The starting design is a 66-residue minibinder against a bacterial type III pantothenate kinase. All structures and binding effects described here are computed, not measured.

Target sequence: MVPPLNSALVQAIERYFDREPLVVGPGVKTGLKIHYRDPKEVGADRIVAAMAAFKKYGGPLIIIDFGTGTTYDVVSKEGDYLGGAIAPGMGISVEALYERAARLQRVELKAPATVIGRTTAESMQAGIIFGFTAQVEGMVDRIRKELGAQARVIATGGFAGLIAAQTPVIELVDQRLMLEGLRLIYDMNV

Starting binder: MVEFLLELLDQAEVEFDEDGEILVLFPNEDEDGNPIGSVAFDYKVKDEDEADELFDGLKEFVREQQ

In silico complex, binder last:
Amino acid sequence: MVPPLNSALVQAIERYFDREPLVVGPGVKTGLKIHYRDPKEVGADRIVAAMAAFKKYGGPLIIIDFGTGTTYDVVSKEGDYLGGAIAPGMGISVEALYERAARLQRVELKAPATVIGRTTAESMQAGIIFGFTAQVEGMVDRIRKELGAQARVIATGGFAGLIAAQTPVIELVDQRLMLEGLRLIYDMNV
Amino acid sequence: MVEFLLELLDQAEVEFDEDGEILVLFPNEDEDGNPIGSVAFDYKVKDEDEADELFDGLKEFVREQQ
């Protein structure tokens, strides 16, 4: 939350469209009961996506967002936001490897044929693609055990398709969760 | 401030529904990758061409405000 930029955006919308926009942040009505110790700590985007997924698919759910970071968000069968996990994103991870390997060209992010790479490029591809796939599988397994239930796994974000192709743990990819969630929240609060 | 606002507007997305066109603005992350938050508003348009024109107009309006 950068107040000056948000205020400038809101003022531009008000002046140009003659509309009072909704800012989705702490205190906005979402329809989810949040089990965080301090509910304000949860980023609005995580709650928005979780609420949209719950409305579309029911619970229990694990929502995985492959964005700037990789987030795991857990919703109960009853529609309560139980919490989740935050891991480094694939984009940042790729950039870190590129910066450390001064002689590397950009690597196409695709699954190589084998996990044991025979070139630096293949080794990076294997580590990134199969490594993040393994993270997803391990995290889902741990979360399902903690819940005592077979939560459905919905993925979103730019890399969701790439990882979903590598594992059946991701039931489906839904790239519209954030937008649909924002619309639902707008309707609830306007 | 204007440059950052224009960059944010370039990343905004619009959603249309079956009963009417709704304009949804989806803001970006700050320079450090922190979420800025989401801003949404309802505005009826006839089609995507009208939405594109209105959004281009918003960007031009922002440029003029300096």

The binder's third strand pairs with a target strand, through backbone hydrogen bonds from Ser38 and Ala40 to target Val24 and Leu22. Binder Phe41, Tyr43 and both helices cover the target helix spanning Pro4 to Phe17, while the first two strands reach the helix bearing target Leu179, Leu182 and Arg183. Each round mutates the template, the best design so far.

## Round 1: Leu9 and Glu15

The binder takes asparagine in place of Leu9, a first-helix residue grazing target Leu9, and aspartate in place of Glu15, a first-strand residue against target Leu179. Predicted binding is weaker, and the template stands. No reliable pose emerges, so contacts cannot explain the loss, though asparagine may destabilize the helix.

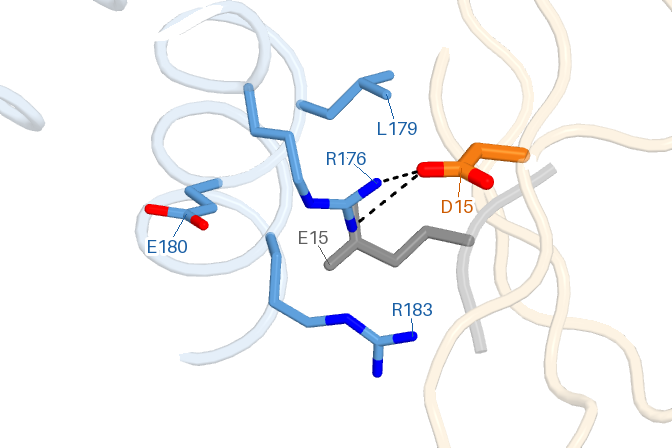
Aspartate in place of Glu15 near target Arg176, Leu179 and Arg183, with the old side chain gray, the new one orange and target residues blue. Here and below, any dashes link polar atoms that lie close in one sampled model; the description keeps to bonds found in a majority of the models.

## Round 2: Asp42 and Leu58

Lysine in place of Asp42 alters a third-strand contact with target Arg19 and Tyr186; phenylalanine in place of Leu58 alters a second-helix contact with target Ala12, Tyr16 and Phe17. Predicted binding is stronger, and both are kept. Lys42 trades a backbone hydrogen bond to target Arg19 for a salt bridge with Asp187, while Phe58 adds target Ile13 and a backbone hydrogen bond to Tyr16. Charge pairing, fuller packing or both may be responsible.

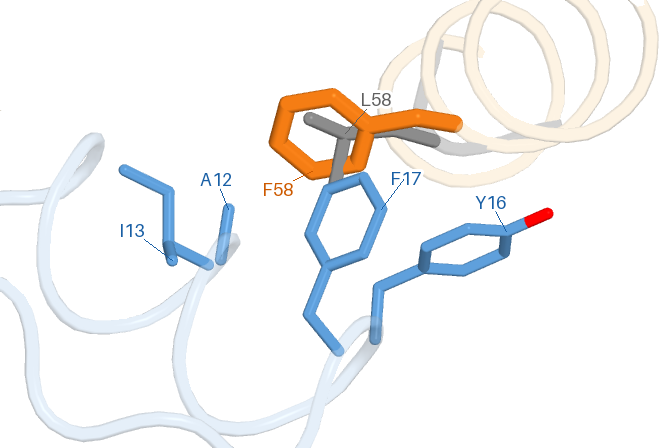
Phenylalanine in place of Leu58, with target Ala12, Ile13, Tyr16 and Phe17.

## Round 3: Phe41 and Tyr43

The third strand receives leucine in place of Phe41, which touches target Ile13, Phe17 and Pro21, and phenylalanine in place of Tyr43, which touches target Phe17 and Arg19. The pair weakens predicted binding and is dropped. Leu41 retains those partners and adds target Arg19, but Phe43 loses Arg19, and binder Glu15 loses a salt bridge to target Arg183. The missing ring or hydroxyl could each matter.

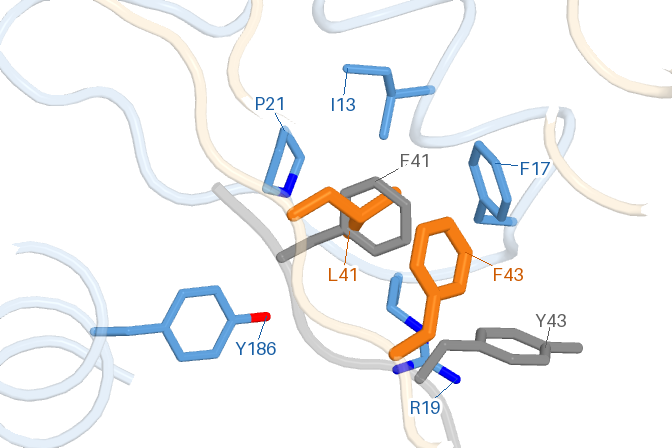
Leucine in place of Phe41 and phenylalanine in place of Tyr43, with target Ile13, Phe17, Arg19 and Pro21.

## Round 4: Leu5 and Ala40

This round puts phenylalanine in place of binder Leu5, which rests on target Ala8 and Leu9, and glutamine in place of Ala40, which pairs with target Leu22. Predicted binding is weaker, so neither is kept. The binder cannot be placed with confidence; crowding by the ring or a poorly accommodated polar group are possible causes.

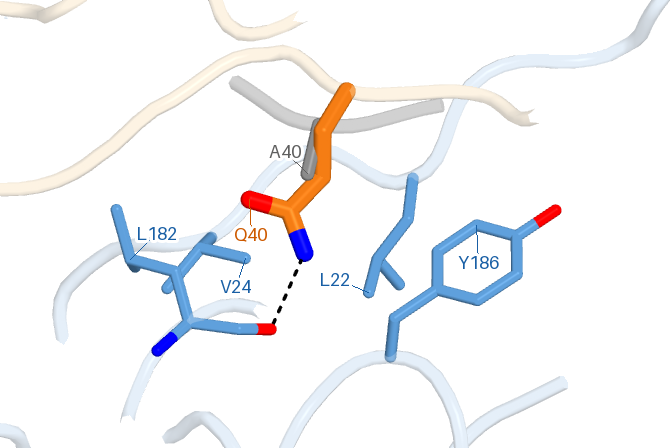
Glutamine in place of Ala40, with target Leu22, Val24, Leu182 and Tyr186.

## Round 5: Glu15 and Gly37

Aspartate in place of Glu15 shortens a side chain that forms salt bridges with target Arg176 and Arg183 and touches Leu179. It comes with glutamate in place of Gly37, a third-strand residue skimming target Val24. Predicted binding is essentially unchanged, and the template stays. Asp15 preserves its contacts, while Glu37 gains a backbone hydrogen bond to target Asn6 and meets Val23, Val24 and Gly25, without evident net benefit.

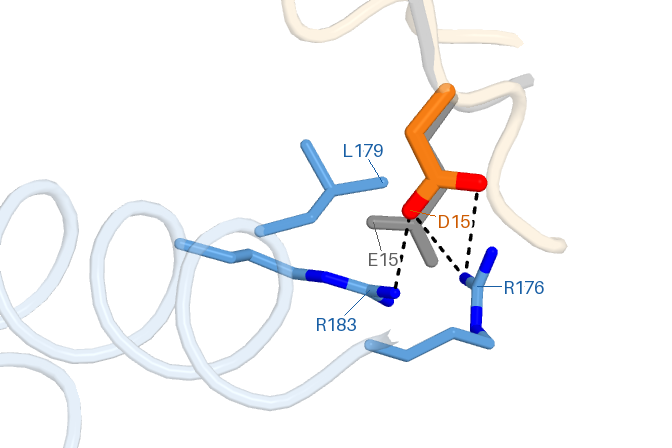
Aspartate in place of Glu15, with target Arg176, Leu179 and Arg183.

## Round 6: Gly37 and Ala40

The mutations are aspartate in place of Gly37, near target Val24, and isoleucine in place of Ala40, whose backbone bonds to target Leu22. Predicted binding strengthens, and both enter the template. Asp37 makes the contacts seen with glutamate, while Ile40 keeps the strand pairing and reaches target Val24, Leu182 and Tyr186. Covering this hydrophobic patch plausibly helps, although neither mutation is tested alone.

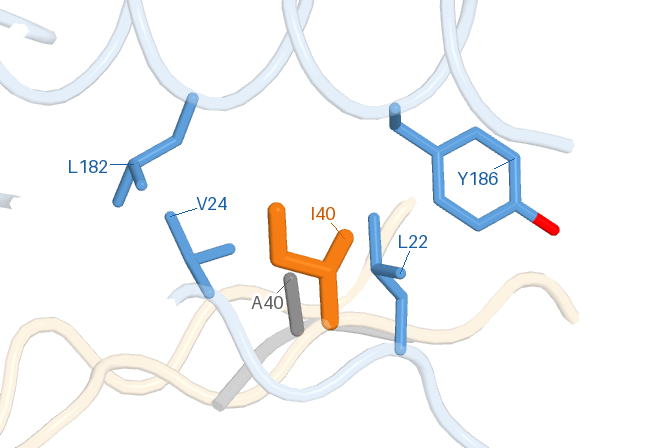
Isoleucine in place of Ala40, with target Leu22, Val24, Leu182 and Tyr186.

## Round 7: Glu15, Asn28, Ser38 and Phe61

Four mutations arrive together: aspartate in place of Glu15, now paired with target Arg176; isoleucine in place of second-strand Asn28, grazing target Asn6 and Leu9; phenylalanine in place of Ser38, against target Val24 and Leu182; and tyrosine in place of second-helix Phe61, against target Arg15 and Tyr16. Predicted binding is stronger, and all are carried forward.

Phe38 retains the backbone pairing and spans target Ala44, Asp45, Met178 and Leu182. Asp15 engages target Arg176, Arg183 and Leu179, Ile28 meets target Asn6, and Tyr61 lies on target Ala12 and Tyr16. The added burial at position 38 is a likely contributor, but the effects cannot be separated.

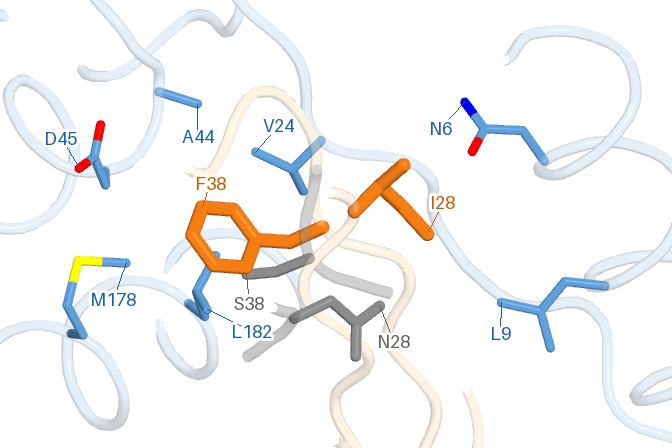
Phenylalanine in place of Ser38 and isoleucine in place of Asn28, with target Asn6, Val24, Ala44, Asp45, Met178 and Leu182.

## Round 8: Glu13, Ile40, Phe41 and Leu54

The binder takes arginine in place of Glu13, which brushes target Leu179, and arginine in place of Ile40, which contacts target Leu22, Leu182 and Tyr186. It also takes alanine in place of Phe41, seated among target Ile13, Phe17, Arg19 and Pro21, and glutamine in place of second-helix Leu54, against target Tyr16 and Phe17. Predicted binding is far weaker, and all are discarded. No dependable pose remains, probably because so much hydrophobic surface disappears at once.

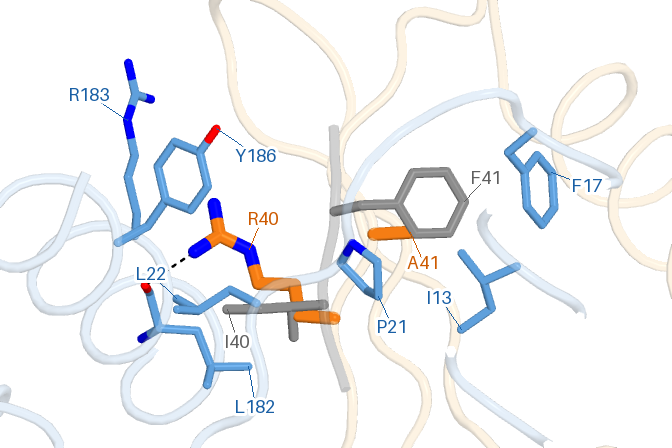
Arginine in place of Ile40 and alanine in place of Phe41, with target Ile13, Phe17, Leu22, Leu182 and Tyr186.

## Round 9: Asp19 and Leu54

Proline in place of Asp19 changes a loop with no persistent target contact; tyrosine in place of Leu54 changes a contact with target Tyr16 and Phe17. Predicted binding weakens, leaving the template as it is. Tyr54 keeps target Phe17 but loses the packing and backbone hydrogen bond with Tyr16. The ring may fit poorly, or proline may strain the loop.

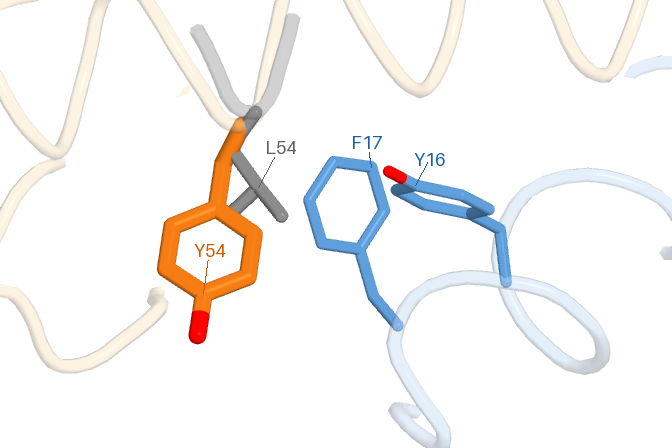
Tyrosine in place of Leu54, with target Tyr16 and Phe17.

## Round 10: Phe41 and Leu54

Here isoleucine in place of Phe41, which meets target Ile13, Phe17, Arg19 and Pro21, joins phenylalanine in place of Leu54, which meets target Tyr16 and Phe17. The result is weaker predicted binding, and neither is retained. Ile41 loses target Pro21, and Phe54 only skims target Tyr16. With earlier rounds, this suggests that a ring suits position 41 better than position 54.

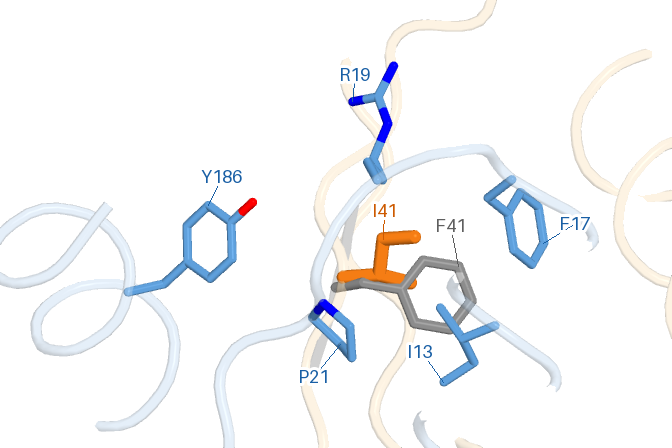
Isoleucine in place of Phe41, with target Ile13, Phe17, Arg19 and Pro21.

## Round 11: Leu25 and Lys44

Valine in place of Leu25 shortens a second-strand side chain on target Leu182, and proline in place of Lys44 changes a third-strand residue lacking stable target contact. Predicted binding is stronger, making this the template. Val25 touches target Leu179 as well as Leu182, Pro44 grazes target Arg19, and binder Leu54 loses its packing against target Tyr16 and Phe17. Valine's preference for strands or proline's rigidity may help; the contacts alone do not settle it.

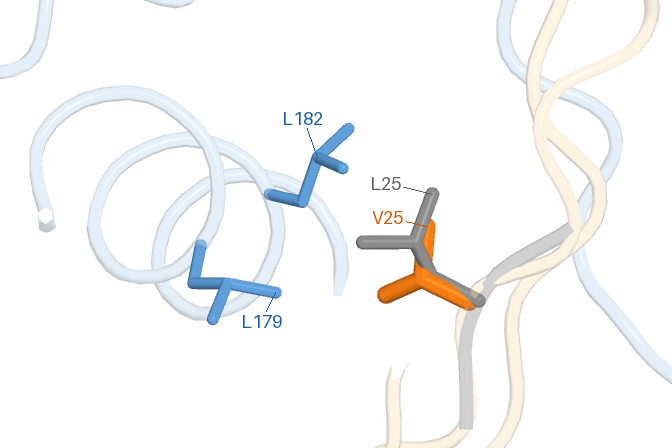
Valine in place of Leu25, with target Leu179 and Leu182.

## Round 12: Phe38 and Tyr61

Glycine in place of Phe38, which covers target Ala44, Asp45, Met178 and Leu182, accompanies methionine in place of Tyr61, which covers target Ala12 and Tyr16. Predicted binding is weaker, and both are set aside. Gly38 keeps only the backbone bond to target Val24, whereas Met61 holds its partners and adds target Arg15. Losing the ring at position 38 therefore seems the likelier cause.

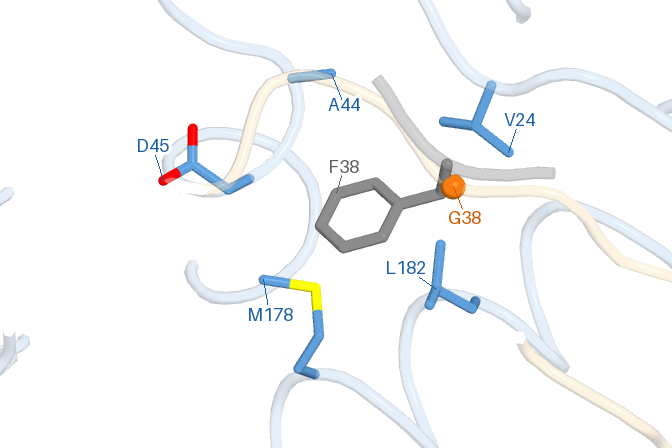
Glycine in place of Phe38, with target Val24, Ala44, Asp45, Met178 and Leu182.

## Round 13: Leu8 and Tyr43

This variant has methionine in place of first-helix Leu8, against target Leu5 and Leu9, and phenylalanine in place of Tyr43, against target Phe17 and Arg19. Its predicted binding is weaker, and the template holds. Both residues keep their partners, leaving the loss unexplained, although removal of the Tyr43 hydroxyl also accompanies the decline in round 3.

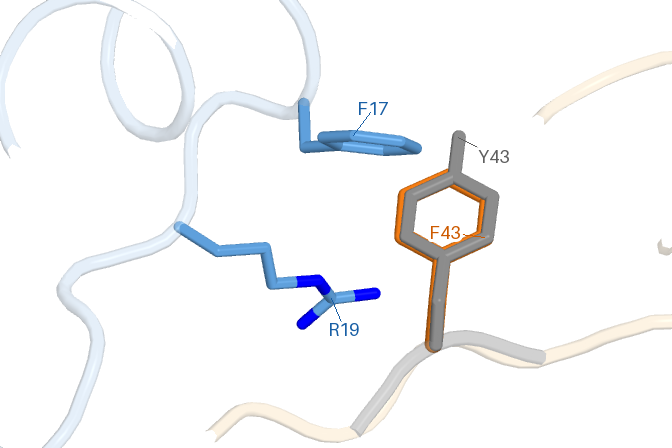
Phenylalanine in place of Tyr43, with target Phe17 and Arg19.

## Round 14: Phe4 and Tyr43

Glutamine in place of first-helix Phe4, which lightly touches target Leu5, is combined with glycine in place of Tyr43, which lies on target Phe17 and Arg19. Together they weaken predicted binding and are dropped. Gln4 remains marginal and Gly43 only brushes target Arg19. Binder Pro44 now meets target Phe17, but apparently cannot substitute for the tyrosine.

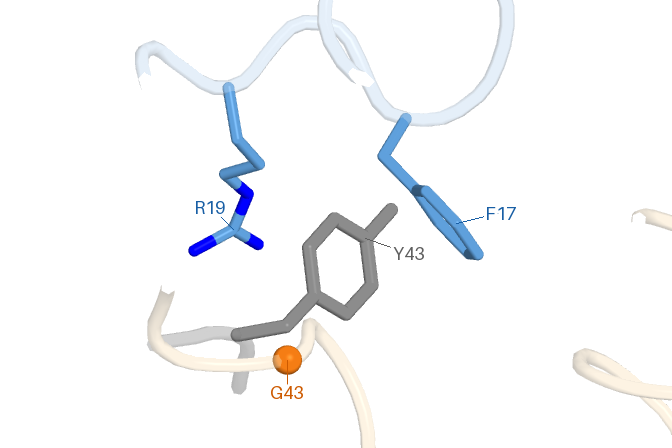
Glycine in place of Tyr43, with target Phe17 and Arg19.

## Round 15: Phe4 and Leu8

Glutamine in place of Phe4, at the edge of target Leu5, now comes with isoleucine in place of Leu8, which contacts target Leu5 and Leu9. Predicted binding is stronger, and both are kept. Both new side chains rest on target Leu5, and position 8 gives up target Leu9. A better fit around target Leu5 is possible, though the contacts offer no clear explanation.

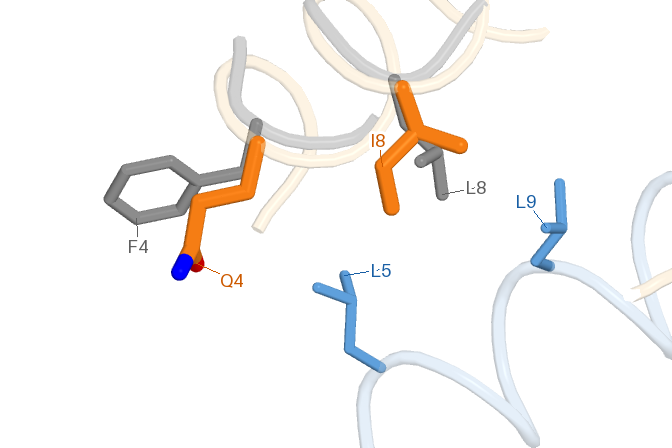
Isoleucine in place of Leu8 and glutamine in place of Phe4, with target Leu5 and Leu9.

## The resulting design

The round 15 design is the best overall, with a confidently modelled interface and far stronger predicted binding than the start.

Final binder: MVEQLLEILDQAEVDFDEDGEILVVFPIEDEDGNPIDFVIFKYPVKDEDEADELFDGFKEYVREQQ

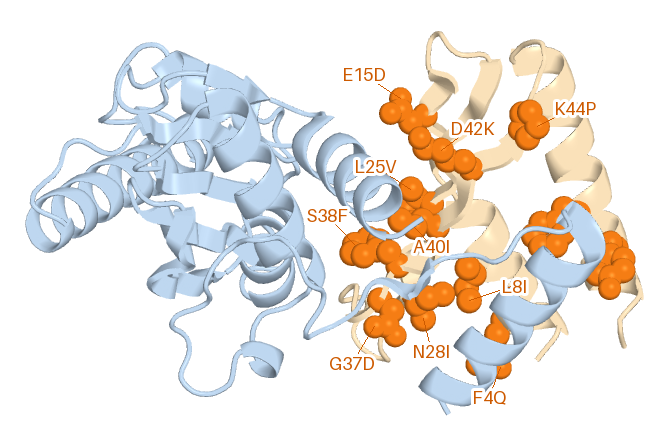
The final complex, with the target pale blue, the binder pale orange and side chains that differ from the start as orange spheres.

The predictions favor a binder whose third strand pairs with target Leu22 and Val24 and carries substantial side chains: Phe38 toward target Met178, Ile40 toward target Leu182 and Tyr186, and aromatic Phe41 and Tyr43 around target Phe17. Binder Phe58 and Tyr61 add rings over target Ala12 and Tyr16, while aliphatic residues at binder positions 5, 8 and 25 cover target leucines. Complementary charges border this core, with acids at positions 15 and 17 facing the target's Arg176 and Arg183 patch, and Lys42 facing target Asp187.

The predictions disfavor glycine at binder positions 38 and 43, long polar residues at 40, loss of the ring at 41 or the hydroxyl at 43, and aromatic residues at 54. Because every round combines mutations, each of these preferences is an inference.